# Replacements in a minibinder against the regulatory protein RecX

Target, RecX from Nitrosomonadales (possibly a single domain): MRMNQALQNNTDKNIVLLKKRALYYLGKREYSRHELLQKIALFAESLEITRQQVDQTLSELEQKDWLSDKRFVDQFVFSKKKKFGLKKMEYELKMRGVDEIIIHDALNKIKSEEYDLAKNIWEKKFRNLPEGQDEKSKQIRFLQSRGIDSRLIHQILSGKVPE

Starting minibinder, 91 residues: MTKEEAKEQLGDKLIYQLLTVTRAAQRFIDEIIENIEDAEERAERGGAEEELKKALKQIRKDFEQLKKNLPDAKAQGLKDLLDIFEKLEKQ

This is the structural model for those sequences.
Amino acid sequence: MRMNQALQNNTDKNIVLLKKRALYYLGKREYSRHELLQKIALFAESLEITRQQVDQTLSELEQKDWLSDKRFVDQFVFSKKKKFGLKKMEYELKMRGVDEIIIHDALNKIKSEEYDLAKNIWEKKFRNLPEGQDEKSKQIRFLQSRGIDSRLIHQILSGKVPE
Amino acid sequence: MTKEEAKEQLGDKLIYQLLTVTRAAQRFIDEIIENIEDAEERAERGGAEEELKKALKQIRKDFEQLKKNLPDAKAQGLKDLLDIFEKLEKQ
């Protein structure tokens, strides 16, 4: 009884330390749940906190809205939308463990801007529409590497405005 | 609502606000940097004077440094707030 209670009290103190560590990271920027788990995993292991206890701690942070995949996605999209197309952002967010519903909700909000965002990425890199097949291939490869949809690439390089 | 529940709700709300209070500021800094980058590109394409191009580059670097410093200040403020609440709970 008393040994079990002493172990429980030490575990409770270590969970508080884990929460403080997680809040330290969240104070610097937004994180996805999955990315924050990765950030605190070694610290949790050093405190002998079980994976179940880590998950419970992260769920508590989510319940208080201190941790939010939705806010992480919103910040990610805001900072990346001028550099990458929707496909690349979707891929990157999936790799950070974000649920597809949250990702698609965020990307749908900027869907109507997709052509203009892609055109701006093109304009920052190139001055003129391509002359010749070599330049056209170069511009296509660049836009593809940014995750821009093939239909939009065609529209940009044709000079036509989508409707 | 008890005094203990009100104190905990206030603490949770302050932590939430501190975690999110700089999000708007960070977005504003990002927009400034992007607008300066756009101005740098237009100045380069338009053959602007070297003094203007140097000034734009320096201004961008200054805001990039501000962007770099803000997260640490936010994290320190959060740590200080948590330390204060722990002391008050021991009273």
């Amino acid at each position: 009884m008393r040994m079990n209670q002493a172990l429980q009290n030490n575990t409770d103190k270590n969970i508080v330390l884990l929460k403080k560590r997680a809040l330290y990271y969240l104070g610097k920027r937004e994180y996805s749940r999955h990315e924050l788990l990765q950030k605190i995993a070694l610290f949790a292991e050093s405190l002998e906190i079980t994976r179940q206890q880590v998950d419970q701690t992260l769920s508590e942070l989510e319940q208080k809205d201190w941790l939010s995949d939705k806010r992480f996605v919103d910040q990610f999209v805001f900072s990346k939308k001028k550099k990458f197309g929707l496909k690349k952002m979707e891929y990157e967010l999936k790799m950070r463990g974000v649920d597809e519903i949250i990702i698609h909700d965020a990307l749908n909000k900027i869907k109507s801007e997709e052509y203009d965002l892609a055109k701006n990425i093109w304009e920052k890199k190139f001055r003129n529409l391509p002359e010749g097949q070599d330049e056209k291939s170069k511009q296509i490869r660049f836009l593809q590497s940014r995750g821009i949809d093939s239909r939009l690439i065609h529209q940009i390089l044709s000079g036509k405005v989508p409707e | 609502m008890t005094k203990e529940e009100a104190k905990e709700q206030l603490g949770d709300k302050l932590i939430y606000q501190l975690l999110t209070v700089t999000r708007a500021a960070q977005r504003f800094i990002d927009e400034i940097i992007e607008n300066i980058e756009d101005a740098e590109e237009r100045a380069e394409r338009g053959g602007a004077e070297e003094e203007l191009k140097k000034a734009l580059k320096q201004i961008r670097k200054d805001f990039e440094q501000l962007k770099k410093n803000l997260p640490d200040a936010k994290a320190q403020g959060l740590k200080d707030l948590l330390d204060i609440f722990e002391k008050l709970e021991k009273q």

The site on RecX included helical residues from K20 to K28, from E60 to F78 and around E123, together with loop residues E30, D65, W66, K82 and R127. All structures, and all judgments of whether binding rose, fell or held, were computed rather than measured. Each design was made from the best one so far, the incumbent, and compared with it. The starting binder could not be placed reliably on RecX.

## I15L, D72S and K74F

The predicted effect of I15L, D72S and K74F was negative. Neither this design nor the start had a dependable pose, so contacts could not explain the result.

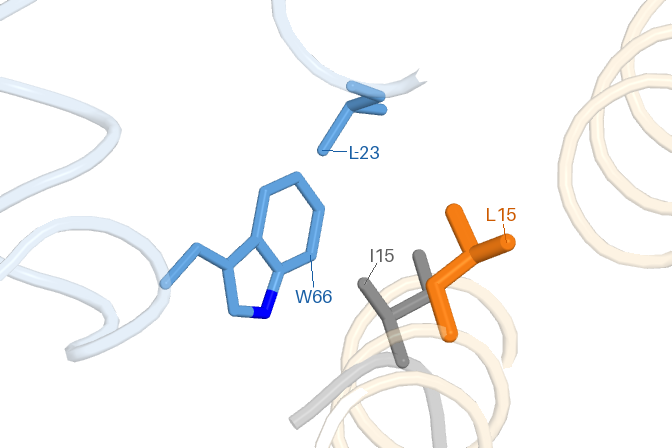
I15L is shown near target L23 and W66, with the old side chain gray, the new one orange and target residues blue. Throughout, dashed lines are the polar contacts of just the one model drawn; the text goes by what most predictions agree on, which may be fewer bonds.

## P71K and A75M

P71K and A75M, both in binder helix 2, were expected to help, and this design became the incumbent. A defined pose emerged, with K71 against target K28 and M75 lying across target Y24, G27 and K28. Removing proline may have steadied the helix, while methionine could cover the surface left open by the target's glycine. Neither replacement was tested alone.

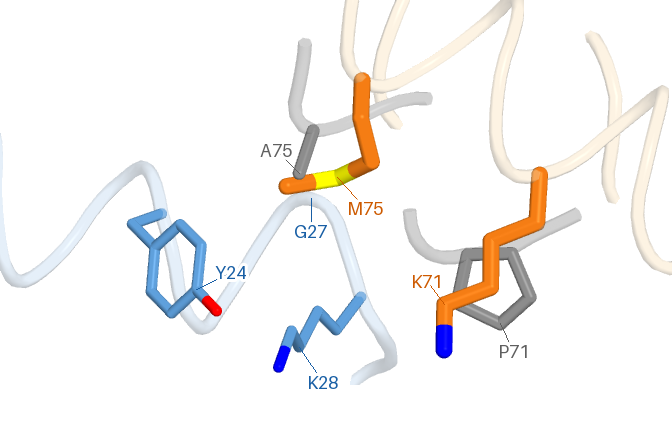
A75M and P71K are shown with target Y24, G27 and K28.

## Y16N and L78E

Y16N and L78E were expected to hurt greatly. In the incumbent, Y16 in helix 1 rested against target D65, and L78 in helix 2 against target L23. Afterward, the binder had no reliable placement. Shrinking the aromatic side chain or setting a charge beside the target's leucine could each have contributed.

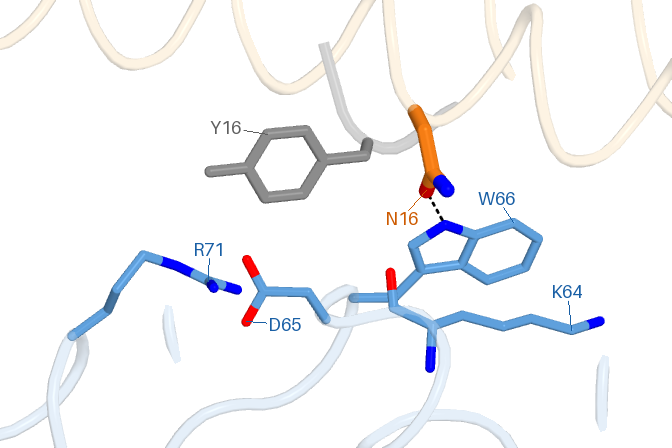
Y16N is shown with target K64, D65, W66 and R71.

## Q26E and L52I

Q26E in helix 1 and L52I in helix 2 had a positive predicted effect and were carried forward. Neither position touched RecX consistently before or after, although binder L19 gained contact with target L23. Any benefit was probably indirect.

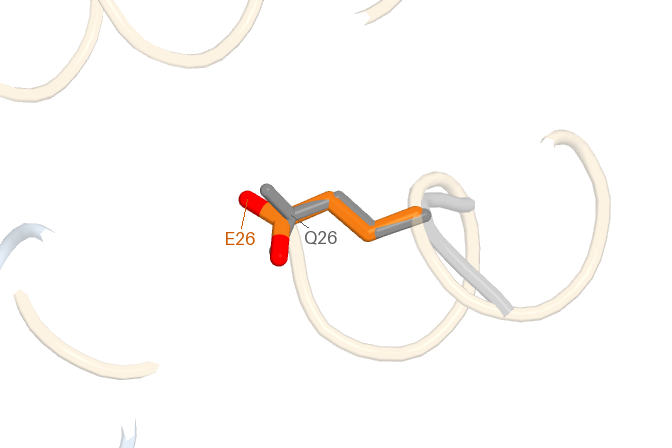
Q26E is shown with no target residue near enough to draw.

## Y16F and E86K

Y16F with E86K was expected to hurt. Phenylalanine preserved the packing against target D65. At binder position 86 in helix 2, however, a salt bridge to target K20 gave way to neighboring positive charges, making repulsion the likelier cause.

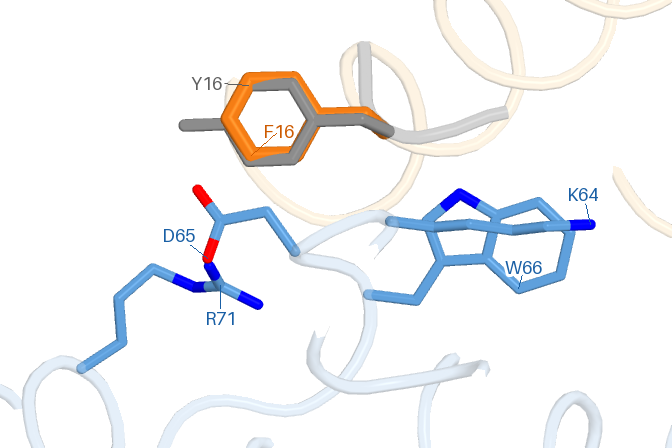
Y16F is shown with target K64, D65, W66 and R71.

## T20S and E31Y

The predicted effect of T20S and E31Y, both in helix 1, was strongly negative. Serine, lacking threonine's methyl group, lost contact with target R71. Tyrosine only grazed target F78, against which glutamate had packed, so the added ring brought no close aromatic pairing. Binder L19 also lost target L23 and L26.

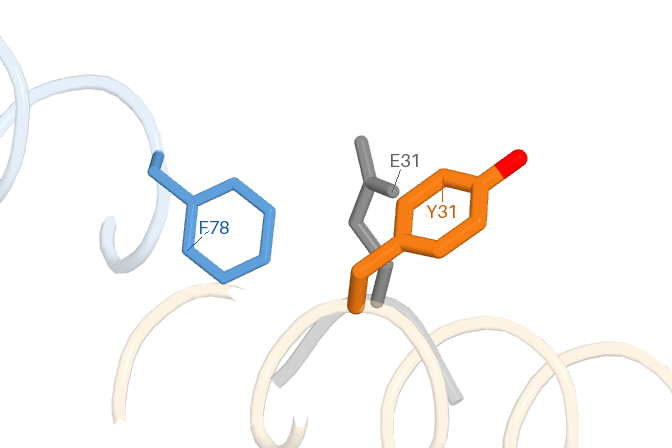
E31Y is shown near target F78, with the old binder laid onto the new pose.

## D12G and R23L

D12G and R23L in helix 1 were expected to hurt severely. D12 had lain against target K64 and W66 and formed a salt bridge with that lysine; glycine kept only the backbone hydrogen bond to W66. Leucine at binder position 23 touched target R29 and E30 but could not replace arginine's salt bridge to E30. Losing these charge pairs probably outweighed a new one between binder E31 and target K82.

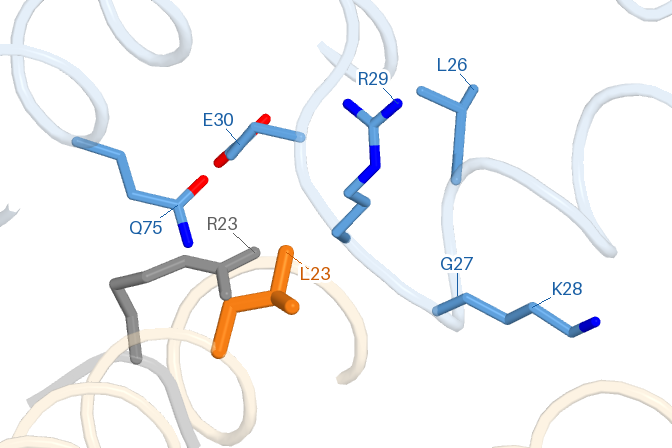
R23L is shown with target L26 through E30 and Q75.

## L19V and E41S

L19V and E41S in helix 1 had a negative predicted effect. L19 had reached the hydrophobic patch of target L23, L26 and W66, whereas the shorter valine met G27 and W66. Serine gave up only a faint contact with target K124, suggesting that valine mattered more. Binder D12 and T20 also lost contacts, although Y16 and L82 gained some.

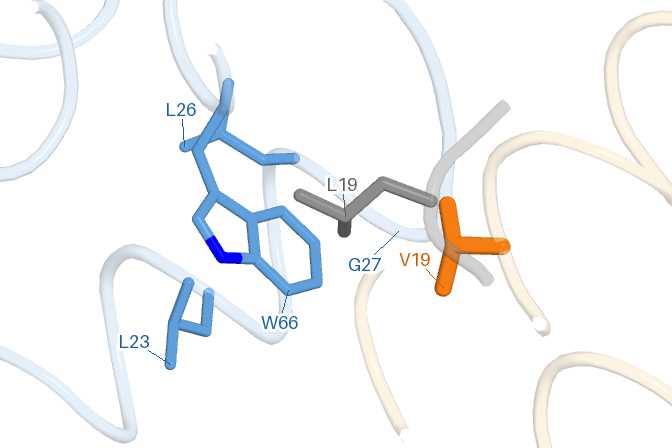
L19V is shown with target L23, L26, G27 and W66.

## E41W and L82D

E41W and L82D were expected to hurt. Tryptophan merely traded a glancing contact with target K124 for one with E123. In helix 2, D82 formed a salt bridge with target K20 but gave up leucine's packing against target L23, and binder L19 and T20 lost contacts too. The charge pair apparently did not repay the lost hydrophobic packing.

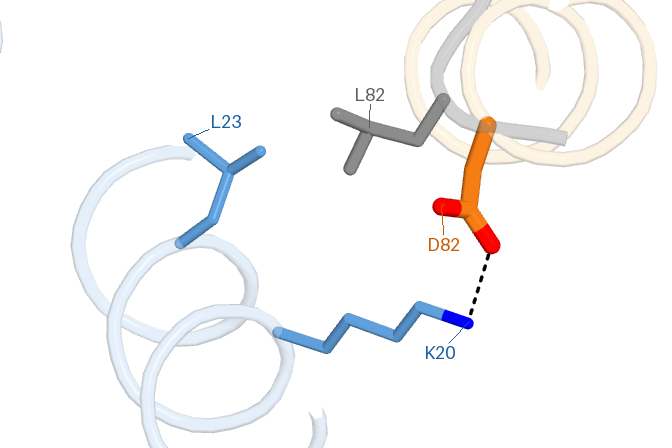
L82D is shown with target K20 and L23.

## I15N and D83S

For I15N and D83S, the predicted effect was strongly negative. The binder could no longer be placed with confidence. I15 in helix 1 had rested on target W66, while D83 in helix 2 had no stable partner on RecX, so a polar amide facing the tryptophan was the more plausible cause.

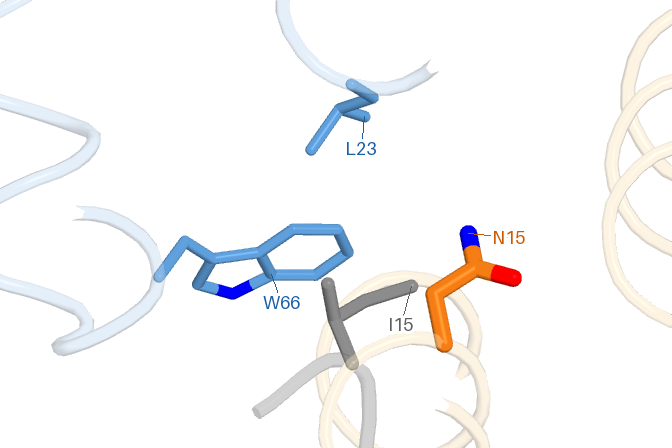
I15N is shown with target L23 and W66.

## T20D and K74V

T20D and K74V were expected to hurt. Aspartate lost threonine's contact with target R71 despite its complementary charge. In helix 2, valine could not reproduce the hydrogen bond from K74 to the backbone of target G27. Binder L19 also lost packing, and new contacts with target E123 and K124 apparently did not compensate.

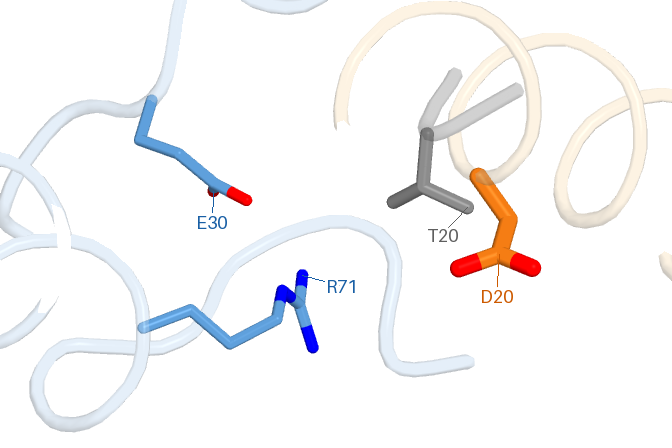
T20D is shown with target E30 and R71.

## E31R, E34S and E86D

E31R, E34S and E86D were together expected to help, giving a new incumbent. R31 maintained packing against target F78, and D86 retained the salt bridge to target K20. In helix 1, S34 replaced glutamate's salt bridge to target K82 with backbone and side-chain hydrogen bonds, while binder D38 took over the charge pairing.

This fuller engagement of the lysine may explain the gain, though no replacement was isolated. Elsewhere, binder I15 gained target L23, binder L19 lost target L23 and L26, and binder D12 lost its hydrogen bond to target W66.

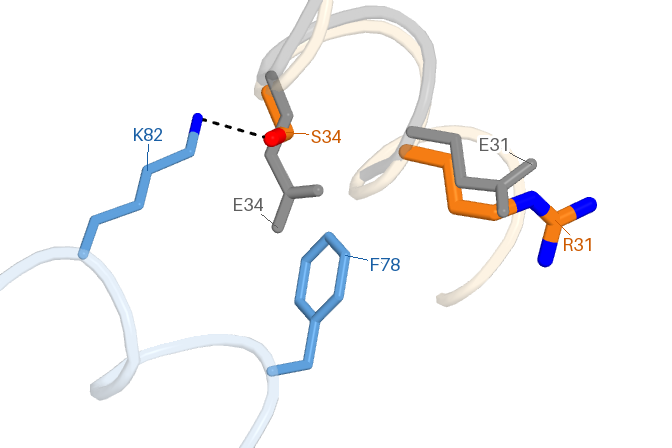
E34S and E31R are shown with target F78 and K82, with the old binder laid onto the new pose.

## F28A and K74R

The predicted effect of F28A and K74R was neutral, and the incumbent stayed. Binder position 28 made no lasting contact with RecX in either form. Arginine, a long hydrogen-bond donor like lysine, preserved both the bond and the packing at target G27, although binder K71 lost target K28.

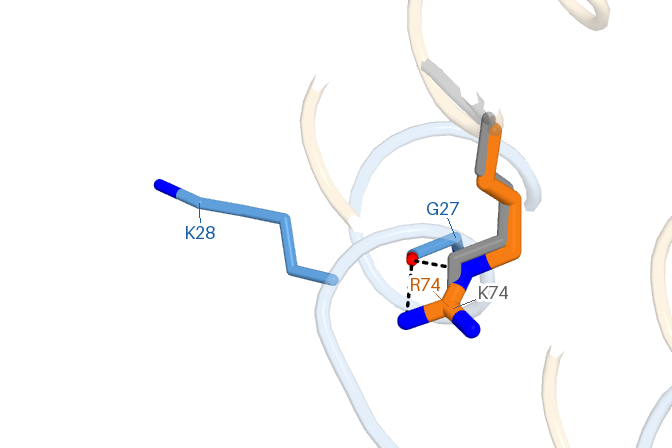
K74R is shown with target G27 and K28.

## D12S and S34G

D12S and S34G were expected to hurt substantially. S12 only brushed target K64 and W66 and formed no salt bridge, while G34 lost the hydrogen bonds to target K82. Either loss could have mattered, and glycine may also have loosened helix 1.

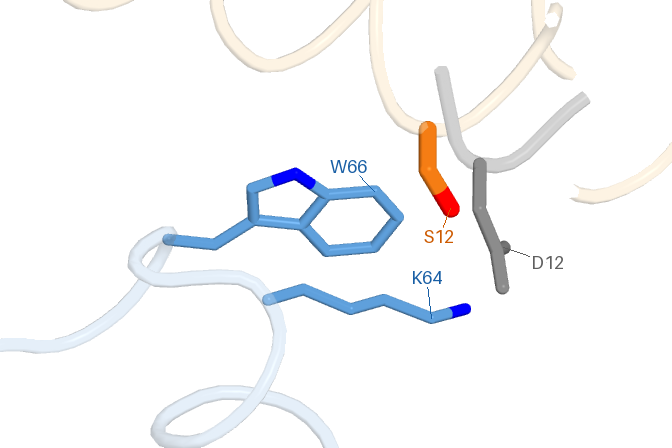
D12S is shown with target K64 and W66.

## K74R and K90A

K74R with K90A was expected to make little difference and was not kept. Arginine again bonded to the backbone of target G27, this time without packing against it. Binder position 90 in helix 2 had no persistent target contact as lysine or alanine.

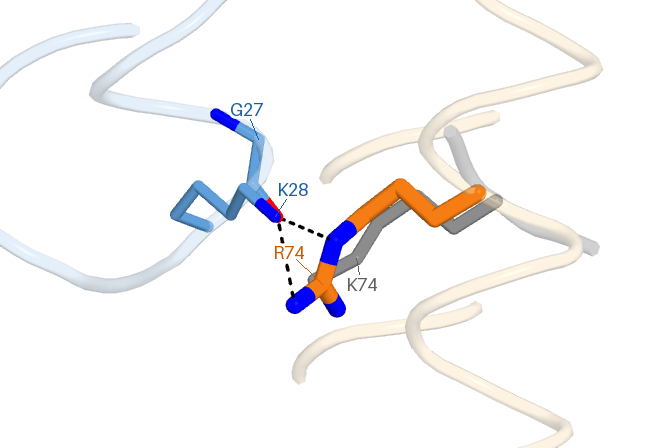
K74R is shown beside target G27 and K28.

## L14F, R45L and K74R

L14F, R45L and K74R had a strongly negative predicted effect. Binder position 14 stayed out of steady contact, and R74 kept the bond to target G27. R45L in helix 1 removed a like-charge approach to target R127 but also the packing against E123, and binder S34 and E41 lost contacts nearby. Because K74R had been tolerated, R45L or an indirect effect of L14F seemed more likely responsible.

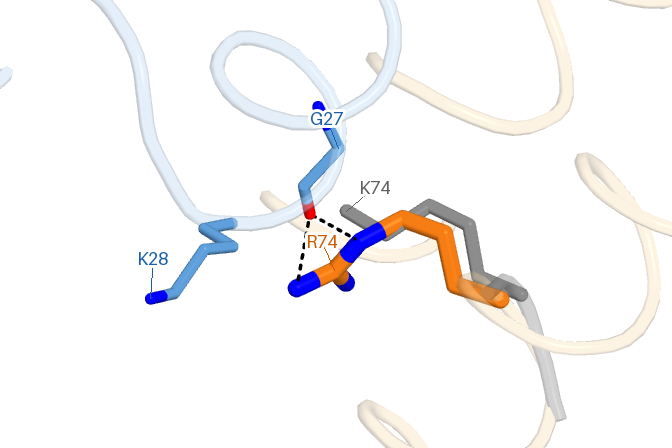
K74R is shown near target G27 and K28.

## L19F and L78I

L19F and L78I were expected to hurt. Phenylalanine lay against target L26 and G27 instead of W66, while isoleucine left target L23 and scarcely reached G27. Binder I15 and R23 also lost contacts. Both replacements were hydrophobic, suggesting that shape mattered at this patch.

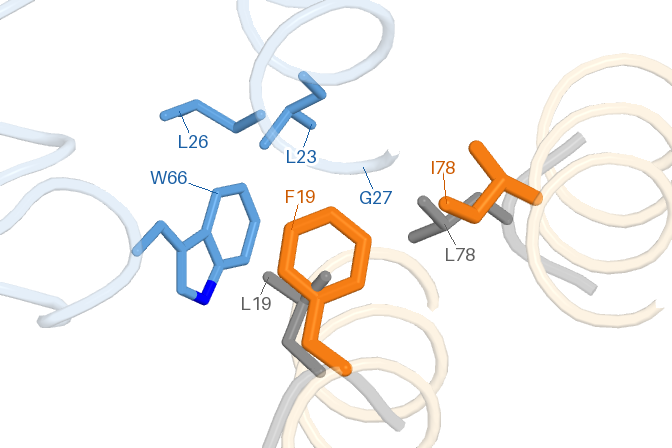
L19F and L78I are shown with target L23, L26, G27 and W66.

## The final design and what RecX favored

The best design carried Q26E, E31R, E34S, L52I, P71K, A75M and E86D. Their combined predicted effect relative to the start was strongly positive, and the interface was modelled with confidence.

Final sequence: MTKEEAKEQLGDKLIYQLLTVTRAAERFIDRIISNIEDAEERAERGGAEEEIKKALKQIRKDFEQLKKNLKDAKMQGLKDLLDIFDKLEKQ

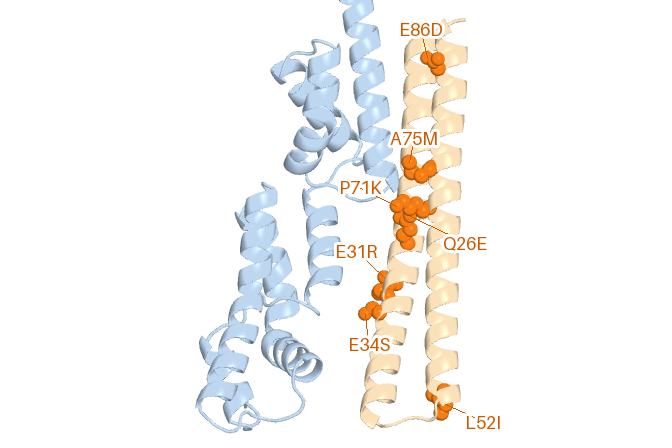
The final complex is shown with the target pale blue, the binder pale orange and side chains that differ from the start as orange spheres.

The predictions favored a hydrophobic center, with binder I15, L19, L78 and L82 covering target L23 and W66. Beside it, they favored methionine at binder position 75 over target Y24 and G27, lysine at 71, and lysine or arginine at 74 to reach the target backbone.

Around that center, the preferred binder had aspartate at 12 for target K64, arginine at 23 for target E30, an acidic residue at 86 for target K20, and serine at 34 with aspartate at 38 for target K82. An aromatic ring at binder position 16 met target D65, and long side chains at 31 and 45 met target F78 and E123.

Replacements to avoid, according to the predictions, included polar or differently shaped residues in the hydrophobic center, a positive charge at binder position 86, loss of the charges at 12 and 23, and serine or aspartate in place of T20. Since every design combined replacements, these preferences at individual positions remained inferences.